Engineer: The target is a YCII-related domain-containing protein from Mucilaginibacter: MIHASAYKDPHHVMLFFEEITNAANHQQCLTDRVGYYEELKSNGKVVISGNFWNQDKNFVIVSVSNDDELLHIIENDPAIKQNVLELVKAMPF

The starting binder is an antibody Fv: VH: QVQLVQSGAEVKKPGSSVKVSCKASGYDFRFIIISWVRQAPGQGLEWIGGINTFYDKTNYNAKFQGRVTITVDKSTTTAYMELSSLRSEDTAVYFCARSQVRSQQAFFRVWGQGTTVTVSS VL: DIQMTQSPSSLSASVGDRVTITCKASQSISNYLAWYQQKPGKAPKFLIYAASNRASGVPDRFSGSGSGTDFTLTISSLQPEDFATYFCQQGYSYPLTFGQGTKLEIK

Structure prediction before any mutation:
Amino acid sequence: MIHASAYKDPHHVMLFFEEITNAANHQQCLTDRVGYYEELKSNGKVVISGNFWNQDKNFVIVSVSNDDELLHIIENDPAIKQNVLELVKAMPF
Amino acid sequence: QVQLVQSGAEVKKPGSSVKVSCKASGYDFRFIIISWVRQAPGQGLEWIGGINTFYDKTNYNAKFQGRVTITVDKSTTTAYMELSSLRSEDTAVYFCARSQVRSQQAFFRVWGQGTTVTVSS
Amino acid sequence: DIQMTQSPSSLSASVGDRVTITCKASQSISNYLAWYQQKPGKAPKFLIYAASNRASGVPDRFSGSGSGTDFTLTISSLQPEDFATYFCQQGYSYPLTFGQGTKLEIK
């Protein structure tokens, strides 16, 4: 289904995350998160995900058409839901 | 680098209103919840309410319903709390605090510095 | 509304002491309990959430436990910088509510 008035060409957004707590102590959450982003990648919603672990930075690049889709991805990230990570910035590029 | 910076102290007369601002910097304002919490002198902390910045959806403590309005200005990344019909018992330090997009529990990792509001004749 | 009752209201202790502060909810809040430290003239500082998870940067001498209605904050070896007021907060349902605080003073 396409809603022409709300439609926007897909664009890339880089999402930056920081730890609320030591994420290494939350292995099940991290495992669930890997699966979450793997499914999104297979559906074309995630372009790349990575970890600046030596700098305590975590990022994901998503392909989205609007802010509602972006918020949906953020809200359902297991690390966001479980307060292991928090979103710091969302940078379109 | 994530900060909440609040407006300065206010002295108000009973029956008037006060509007406190909370400027957010260093993160994306679109996807957060800004809450307001107050602390009367020598007293504990009392949650007033909060706003989801994406949906502009507010939740208020029933104690303040009808006297409080929480708003945001996304262009200046600023939240506001306005409390009307002020009484002496509204004298307190007012804090803004942030939680992120919807999560399993609500807590406040980042706090503003507080704004002292004094209500006296 | 869920009432949060802290005890004791105040406590005197010495550097090196082990202290325990309790928080009781008027109904079950699962583990949706946070602890904050507040020094005079300052905003609260986030310490612990989900009853037992230390926030990033919080020393491991701070620990939390509990579930349901009964929760504790323990400081295993008190340091000079730990003298403050401590608050619990339930994050289970609106309105969000805080305990009345426990003032920890130097003996």
């Amino acid at each position: 289904m396409i809603h022409a008035s709300a439609y926007k060409d897909p664009h890339h957004v880089m999402l930056f995350f920081e730890e609320i707590t030591n994420a290494a102590n939350h292995q099940q959450c991290l495992t669930d998160r890997v699966g979450y982003y793997e499914e999104l990648k297979s559906n074309g919603k995630v372009v790349i995900s990575g970890n600046f672990w030596n700098q305590d930075k975590n990022f994901v690049i998503v392909s989205v058409s609007n802010d509602d889709e972006l918020l949906h991805i953020i809200e359902n990230d297991p690390a966001i839901k479980q307060n292991v990570l928090e979103l710091v910035k969302a940078m379109p590029f | 680098q994530v900060q909440l910076v609040q407006s300065g102290a206010e002295v108000k007369k009973p029956g008037s209103s006060v509007k406190v601002s909370c400027k957010a910097s260093g993160y994306d304002f679109r996807f957060i919840i800004i809450s307001w919490v107050r602390q009367a002198p020598g007293q504990g902390l009392e949650w007033i309410g909060g706003i989801n910045t994406f949906y502009d959806k507010t939740n208020y403590n029933a104690k303040f319903q009808g006297r409080v309005t929480i708003t945001v200005d996304k262009s200046t990344t600023t939240a506001y709390m306005e409390l009307s019909s002020l009484r002496s018992e509204d004298t307190a330090v007012y804090f803004c605090a942030r939680s992120q997009v919807r999560s399993q529990q609500a807590f406040f990792r980042v706090w503003g510095q507080g704004t002292t509001v004094t209500v006296s004749s | 509304d869920i009432q949060m009752t802290q005890s004791p209201s105040s406590l005197s202790a010495s550097v090196g002491d082990r202290v325990t502060i309790t928080c009781k909810a008027s109904q079950s809040i699962s583990n949706y309990l946070a602890w904050y430290q507040q020094k005079p003239g300052k905003a609260p500082k986030f310490l612990i959430y989900a009853a037992s998870n230390r926030a990033s940067g919080v020393p491991d001498r701070f620990s939390g436990s509990g579930s349901g209605t009964d929760f504790t904050l323990t400081i295993s070896s008190l340091q000079p910088e730990d003298f403050a007021t401590y608050f619990c907060q339930q994050g289970y349902s609106y309105p969000l509510t805080f305990g009345q605080g426990t003032k920890l003073e130097i003996k």

How does it sit?

Analyst: The structures are predicted, and every binding verdict is computed from their interfaces rather than measured. Numbering runs sequentially along each chain. Binder residues are labelled heavy or light, and all others are the target's.

Heavy Phe31, Phe54 and Tyr55 gather around Leu71 on a target helix. Heavy CDR3 reaches across Ile80, Lys81 and Asn83, with heavy Arg98 and Arg109 forming salt bridges to Glu86 on a strand. Light Phe46, Tyr49 and Ser56 meet the loop around Ile20.

Engineer: Heavy Phe54 in CDR2 rests on Asp67, Asp68 and Leu71, and heavy Phe107 in CDR3 on Ile20 and Asn83. Would heavy F54N with F107W hurt the binder's grip?

Analyst: Yes, predicted binding weakens greatly. No reliable pose emerges, so there are no new contacts to read. Asparagine may cover Leu71 poorly, or tryptophan may crowd its site.

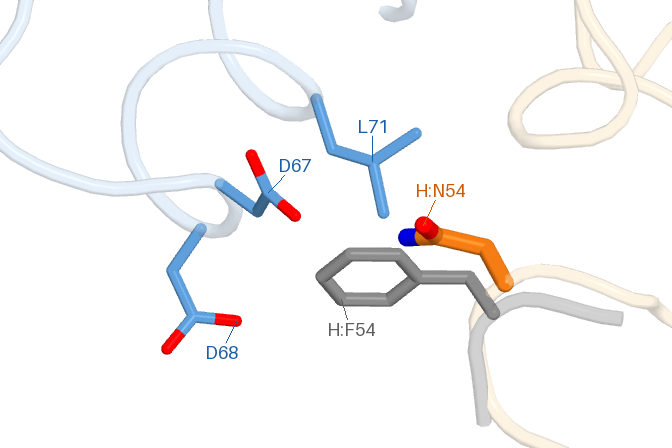
Heavy F54N beside Asp67, Asp68 and Leu71, with the old side chain gray, the new one orange and target residues blue. Only one of the repeated predictions is pictured each time, with dashes for its possible hydrogen bonds; the discussion ignores those that don't recur across predictions.

Engineer: I'm worried heavy F107L alone might wreck binding, since it removes that ring from Ile20 and Asn83. Should I be?

Analyst: No, it is predicted to enhance binding, and becomes the running best. Leucine keeps only the Asn83 contact, but heavy Arg98 and Gln100 gain hydrogen bonds to the backbones of Leu87 and Ile80 respectively, and light Ser56 meets Thr21. A smaller side chain may let its neighbours settle closer.

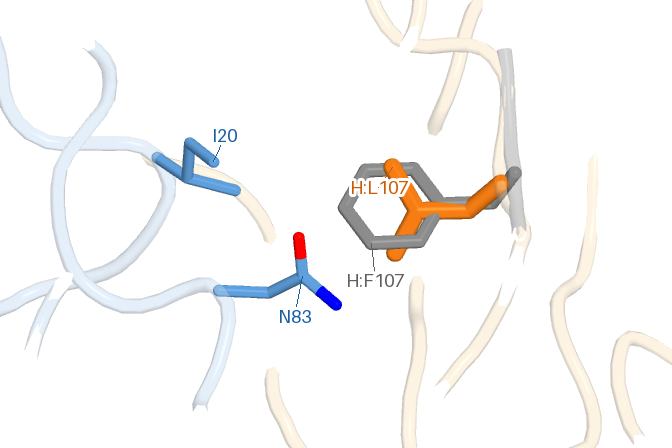
Heavy F107L with target Ile20 and Asn83.

Engineer: Heavy Arg30 in CDR1 pairs with Asp67 and bonds to Ala90's backbone, while light Ala55 in CDR2 grazes Ile20 and Thr21. What would you anticipate from heavy R30E with light A55V?

Analyst: A steep predicted decline, with no dependable placement on the target. Glutamate would replace a salt bridge with repulsion from Asp67, a plausible cause, though the bulkier valine could contribute.

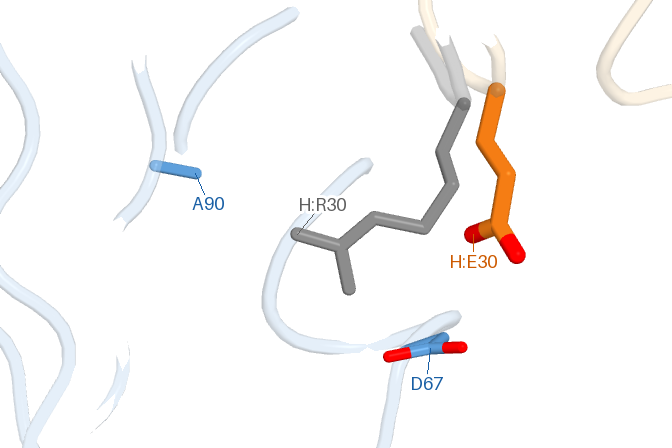
Heavy R30E with target Asp67 and Ala90.

Engineer: Heavy Gly26 brushes Val88, and heavy Arg102 forms a salt bridge with Glu75. Is heavy G26L with R102I favourable or unfavourable?

Analyst: Unfavourable, as modelled. Leucine still only brushes Val88, while isoleucine lies against Leu71, Ile74, Glu75 and Ile80. Heavy Ser103 gains a bond to Asn83, but the salt bridge goes, as do the recently gained backbone bonds of heavy Arg98 and Gln100. Extra hydrophobic contact apparently fails to repay those losses.

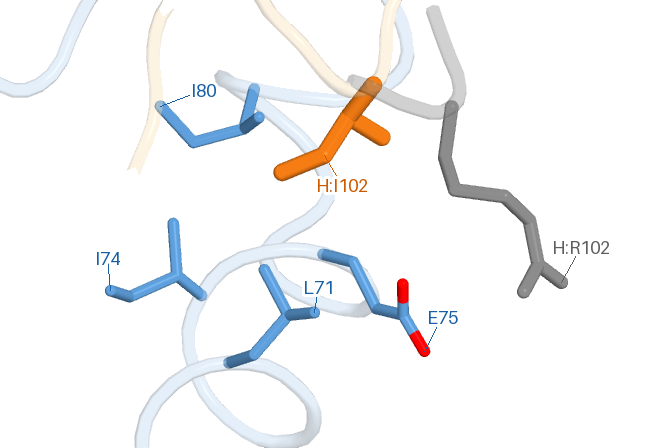
Heavy R102I with target Leu71, Ile74, Glu75 and Ile80.

Engineer: Heavy Asn52 in CDR2 has no lasting contact. Heavy Gln100 bonds to Asn83 and the backbones of Ile80 and Leu85. How would binding shift with heavy N52R and Q100N?

Analyst: It is predicted to strengthen, and both swaps carry forward. Arginine reaches Glu75 for a salt bridge, and the shorter asparagine keeps glutamine's bonds. Heavy Val101 now meets Glu75 and heavy Ser103 meets Lys81, though heavy Arg98 loses its Leu87 bond. The new charge pair may help, but neither swap is tested alone.

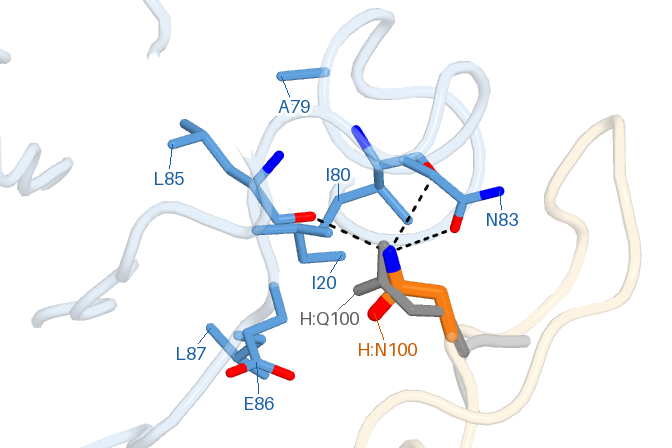
Heavy Q100N with target Ile80, Asn83, Leu85 and Glu86.

Engineer: Heavy Tyr27 in CDR1 skims Leu87 and Val88. Heavy Ser103 touches Lys81 and bonds to Asn83. Predict the consequence of heavy Y27K with S103A.

Analyst: Much weaker engagement is expected, and the pose becomes uncertain. Alanine lacks the hydroxyl for that bond, while losing tyrosine might unsettle CDR1. Either could be responsible.

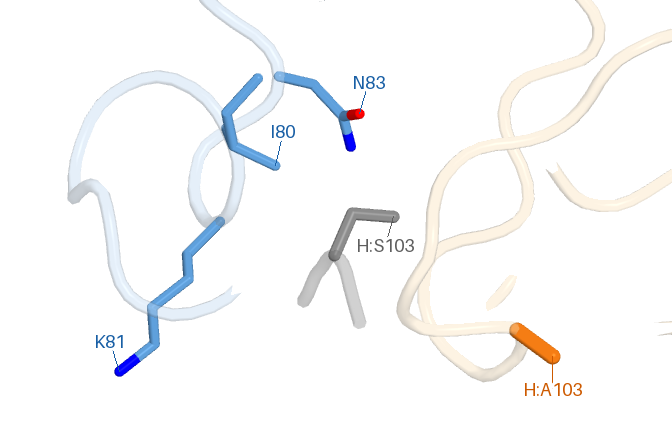
Heavy S103A with target Ile80, Lys81 and Asn83.

Engineer: Heavy Val101 leans on Glu75, and heavy Gly26 still grazes Val88. Would heavy G26L with V101H hurt the grip?

Analyst: Yes, computed binding falls sharply. Histidine rests on Leu71 instead, leucine adds no real contact, and light Tyr49 loses its bond to Gln82's backbone. The larger ring may displace CDR3, but heavy G26L has now accompanied two declines and could be harmful itself.

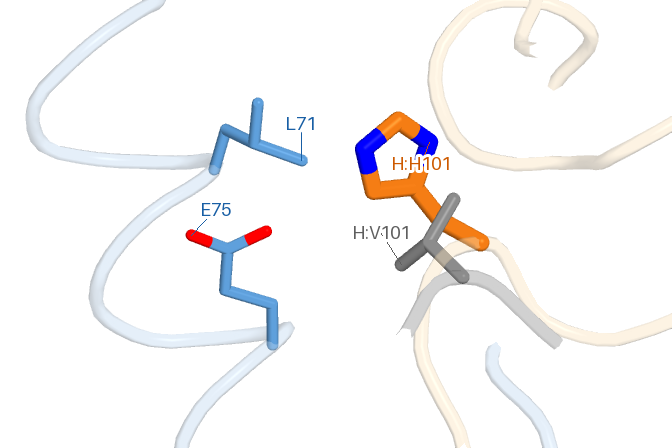
Heavy V101H with target Leu71 and Glu75.

Engineer: Heavy Gln104 lies against Lys81, bonding backbone to backbone, and light Ser56 makes the same kind of bond with Ile20. Should I worry about heavy Q104L with light S56T?

Analyst: Yes, binding is predicted to worsen. Both new residues keep those contacts, but heavy Ser103 leaves Lys81 and light Tyr49 loses its Gln82 bond. The cost may come from small shifts in neighbouring residues.

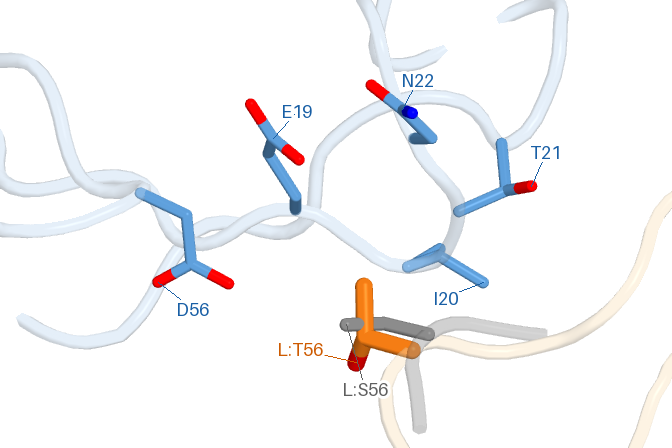
Light S56T with target Glu19, Ile20, Thr21 and Asn22.

Engineer: Light Asn53 in CDR2 sits against His26. What would you anticipate from light N53S together with heavy Q104E, at that same Lys81 contact?

Analyst: A predicted improvement, and both join the running best. Glutamate keeps the backbone bond but no longer lies against Lys81, serine only skims Thr21 and His26, and heavy Val101 picks up Leu71. A negative charge near Lys81 may help, yet no salt bridge appears, so the contacts explain little.

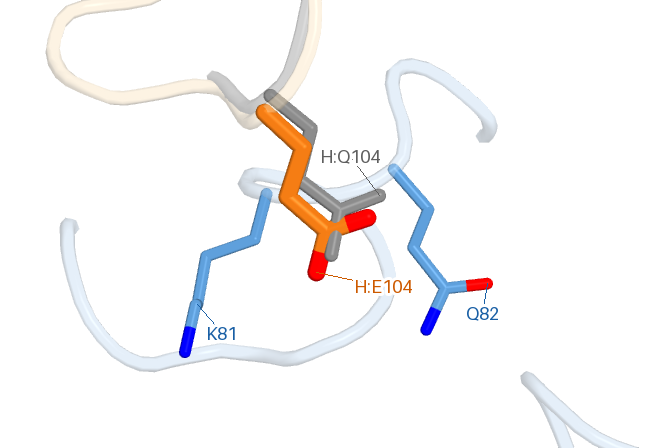
Heavy Q104E with target Lys81 and Gln82.

Engineer: Heavy Arg98 pairs with Glu86, and heavy Glu104 holds Lys81's backbone. State whether heavy R98D with E104Q is favourable or unfavourable.

Analyst: Strongly unfavourable in the prediction, which finds no trustworthy pose. Earlier designs dock with heavy Gln104, so suspicion falls mainly on aspartate, which would face Glu86 with a like charge.

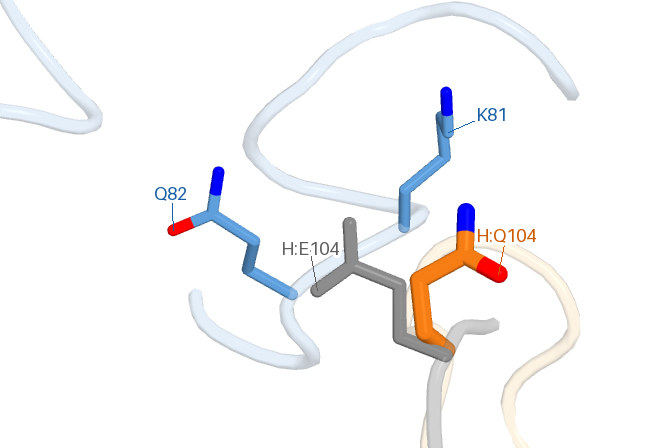
Heavy E104Q with target Lys81 and Gln82.

Engineer: Heavy Arg109 touches Ile20 and pairs with Glu86, while heavy Phe54 covers Asp67, Asp68 and Leu71. How would binding shift with heavy F54Y and R109N?

Analyst: It is expected to weaken severely, and no clear binding arrangement remains. Short, neutral asparagine cannot keep the salt bridge. That seems the greater disruption, although tyrosine's added hydroxyl may also fit badly.

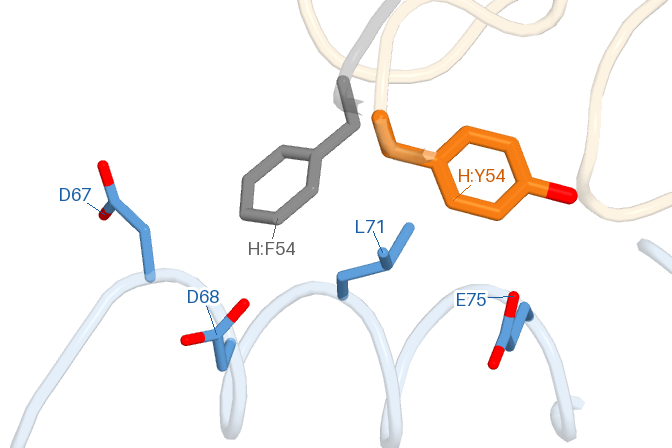
Heavy F54Y with target Asp67, Asp68, Leu71 and Glu75.

Engineer: Light Ser53 only skims Thr21 and His26, and heavy Phe54 has those same helix contacts. Predict the consequence of heavy F54N with light S53G.

Analyst: Far weaker predicted engagement, without a settled pose. Both variants containing heavy F54N fare this way, suggesting that the helix needs the ring's broad surface. Glycine could also loosen light CDR2.

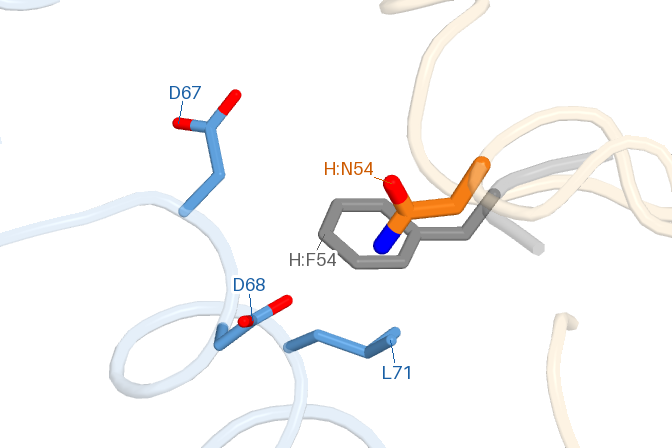
Heavy F54N with target Asp67, Asp68 and Leu71.

Engineer: Would heavy F54H with E104Q hurt the grip, changing the ring on that helix and the residue bonded to Lys81?

Analyst: Yes, modelled binding drops a long way. Histidine still touches Asp67 and Leu71 and hydrogen-bonds to Asp68, glutamine keeps the backbone bond, and heavy Phe31 gains contact with Asp67. These contacts don't account for the drop. Burying a more polar ring may be costly, as may losing glutamate's charge.

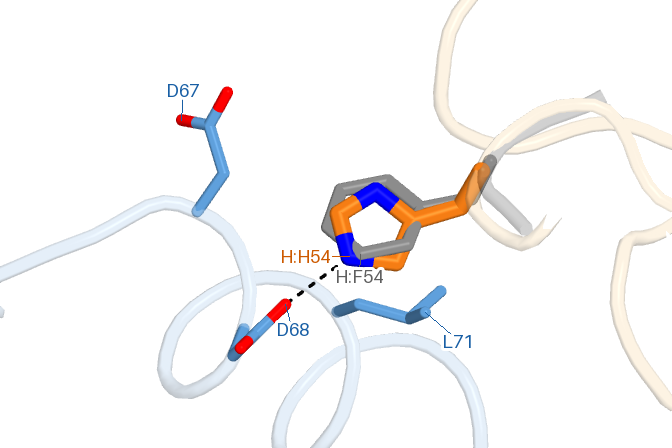
Heavy F54H with target Asp67, Asp68 and Leu71.

Engineer: Heavy Asp56 in CDR2 makes no consistent contact, and heavy Leu107 rests on Asn83. I'm worried heavy D56E with L107V might wreck binding. Should I be?

Analyst: No, predicted binding improves, and both swaps are kept. Glutamate also finds no regular partner, and valine hardly reaches Asn83. The result fits a preference for less bulk at heavy position 107, but no new contact explains it, and either swap could be responsible.

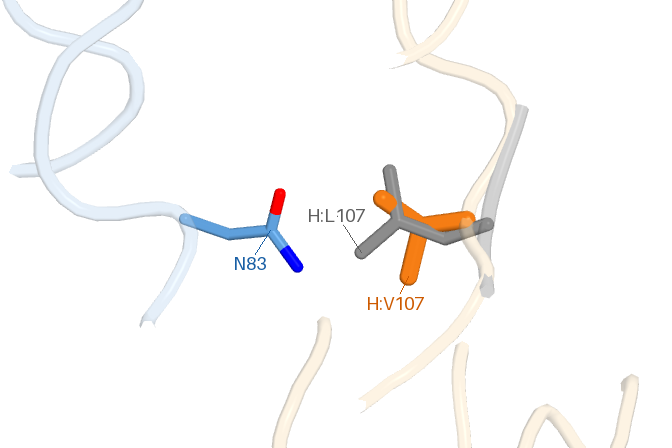
Heavy L107V with target Asn83.

Engineer: Heavy Asn100 bonds to Ile80, Asn83 and Leu85. Light Tyr49, in the framework, touches Thr21 and Asn83 and bonds to the backbones of Gln82 and Asn83. What would you anticipate from heavy N100R with light Y49P?

Analyst: A large predicted decline, leaving the binder's position unresolved. Arginine is probably too long for asparagine's niche, while proline removes tyrosine's ring and hydroxyl and may distort the framework.

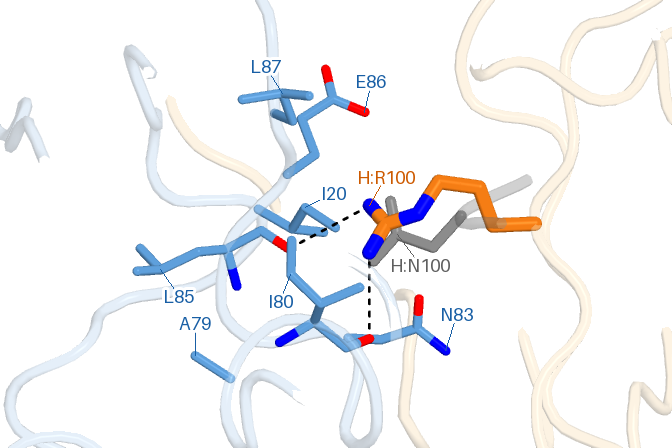
Heavy N100R with target Ile80, Asn83, Leu85 and Glu86.

Engineer: Heavy Ser103 lies against Lys81, and heavy Glu104 bonds to its backbone. Is heavy S103R with E104Q favourable or unfavourable?

Analyst: Very unfavourable, as computed. Arginine finds no stable contact and glutamine merely grazes Asn83, so both positions release Lys81. Adding a bulky positive residue while removing a negative one may push the loop away from that lysine.

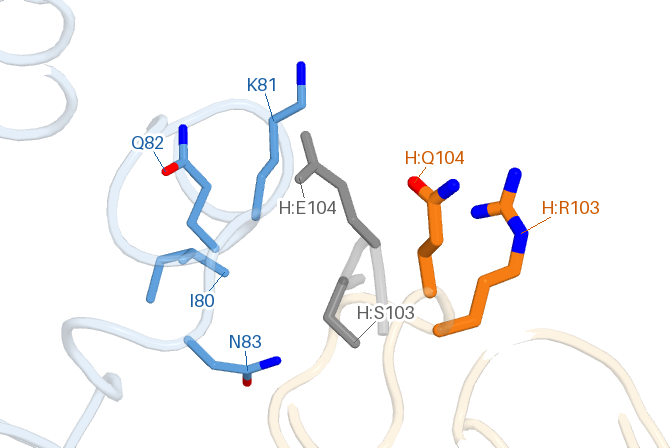
Heavy S103R and E104Q with target Ile80, Lys81, Gln82 and Asn83.

Engineer: Which design is best overall?

Analyst: The one carrying heavy N52R, D56E, Q100N, Q104E and F107V with light N53S: VH: QVQLVQSGAEVKKPGSSVKVSCKASGYDFRFIIISWVRQAPGQGLEWIGGIRTFYEKTNYNAKFQGRVTITVDKSTTTAYMELSSLRSEDTAVYFCARSNVRSEQAVFRVWGQGTTVTVSS VL: DIQMTQSPSSLSASVGDRVTITCKASQSISNYLAWYQQKPGKAPKFLIYAASSRASGVPDRFSGSGSGTDFTLTISSLQPEDFATYFCQQGYSYPLTFGQGTKLEIK

Its predicted binding is far better than the starting design's, with a confidently modelled interface. Light Ser53 now hydrogen-bonds to His26, while the bridge from heavy Arg52 to Glu75 is no longer evident.

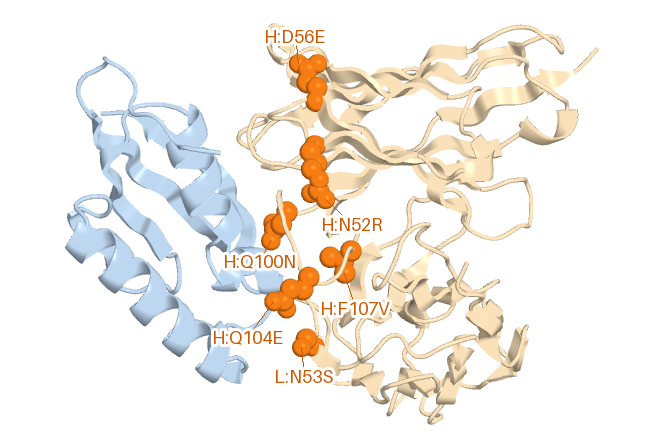
The whole final complex, with the target pale blue, the binder pale orange and side chains that differ from the start as orange spheres.

Engineer: What does this target want from a binder?

Analyst: The predictions favour positive charges facing its acids: heavy Arg30 at Asp67, heavy Arg98 and Arg109 at Glu86, and heavy Arg102 near Glu75. They favour aromatic cover around Leu71 from heavy Phe31, Phe54 and Tyr55. Along Ile80 to Leu85, they favour hydrogen bonds from compact heavy Asn100 and from light Tyr49, with small heavy Ser103 and acidic heavy Glu104 beside Lys81. A modest aliphatic residue suits heavy position 107, while light Phe46 and Ser56 hold Ile20.

They argue against reversing or removing those arginine charges, making heavy position 54 more polar, or putting bulky residues at heavy positions 101, 103 and 107. Only heavy F107L is tested alone, so the other preferences are inferred from paired swaps and persistent contacts.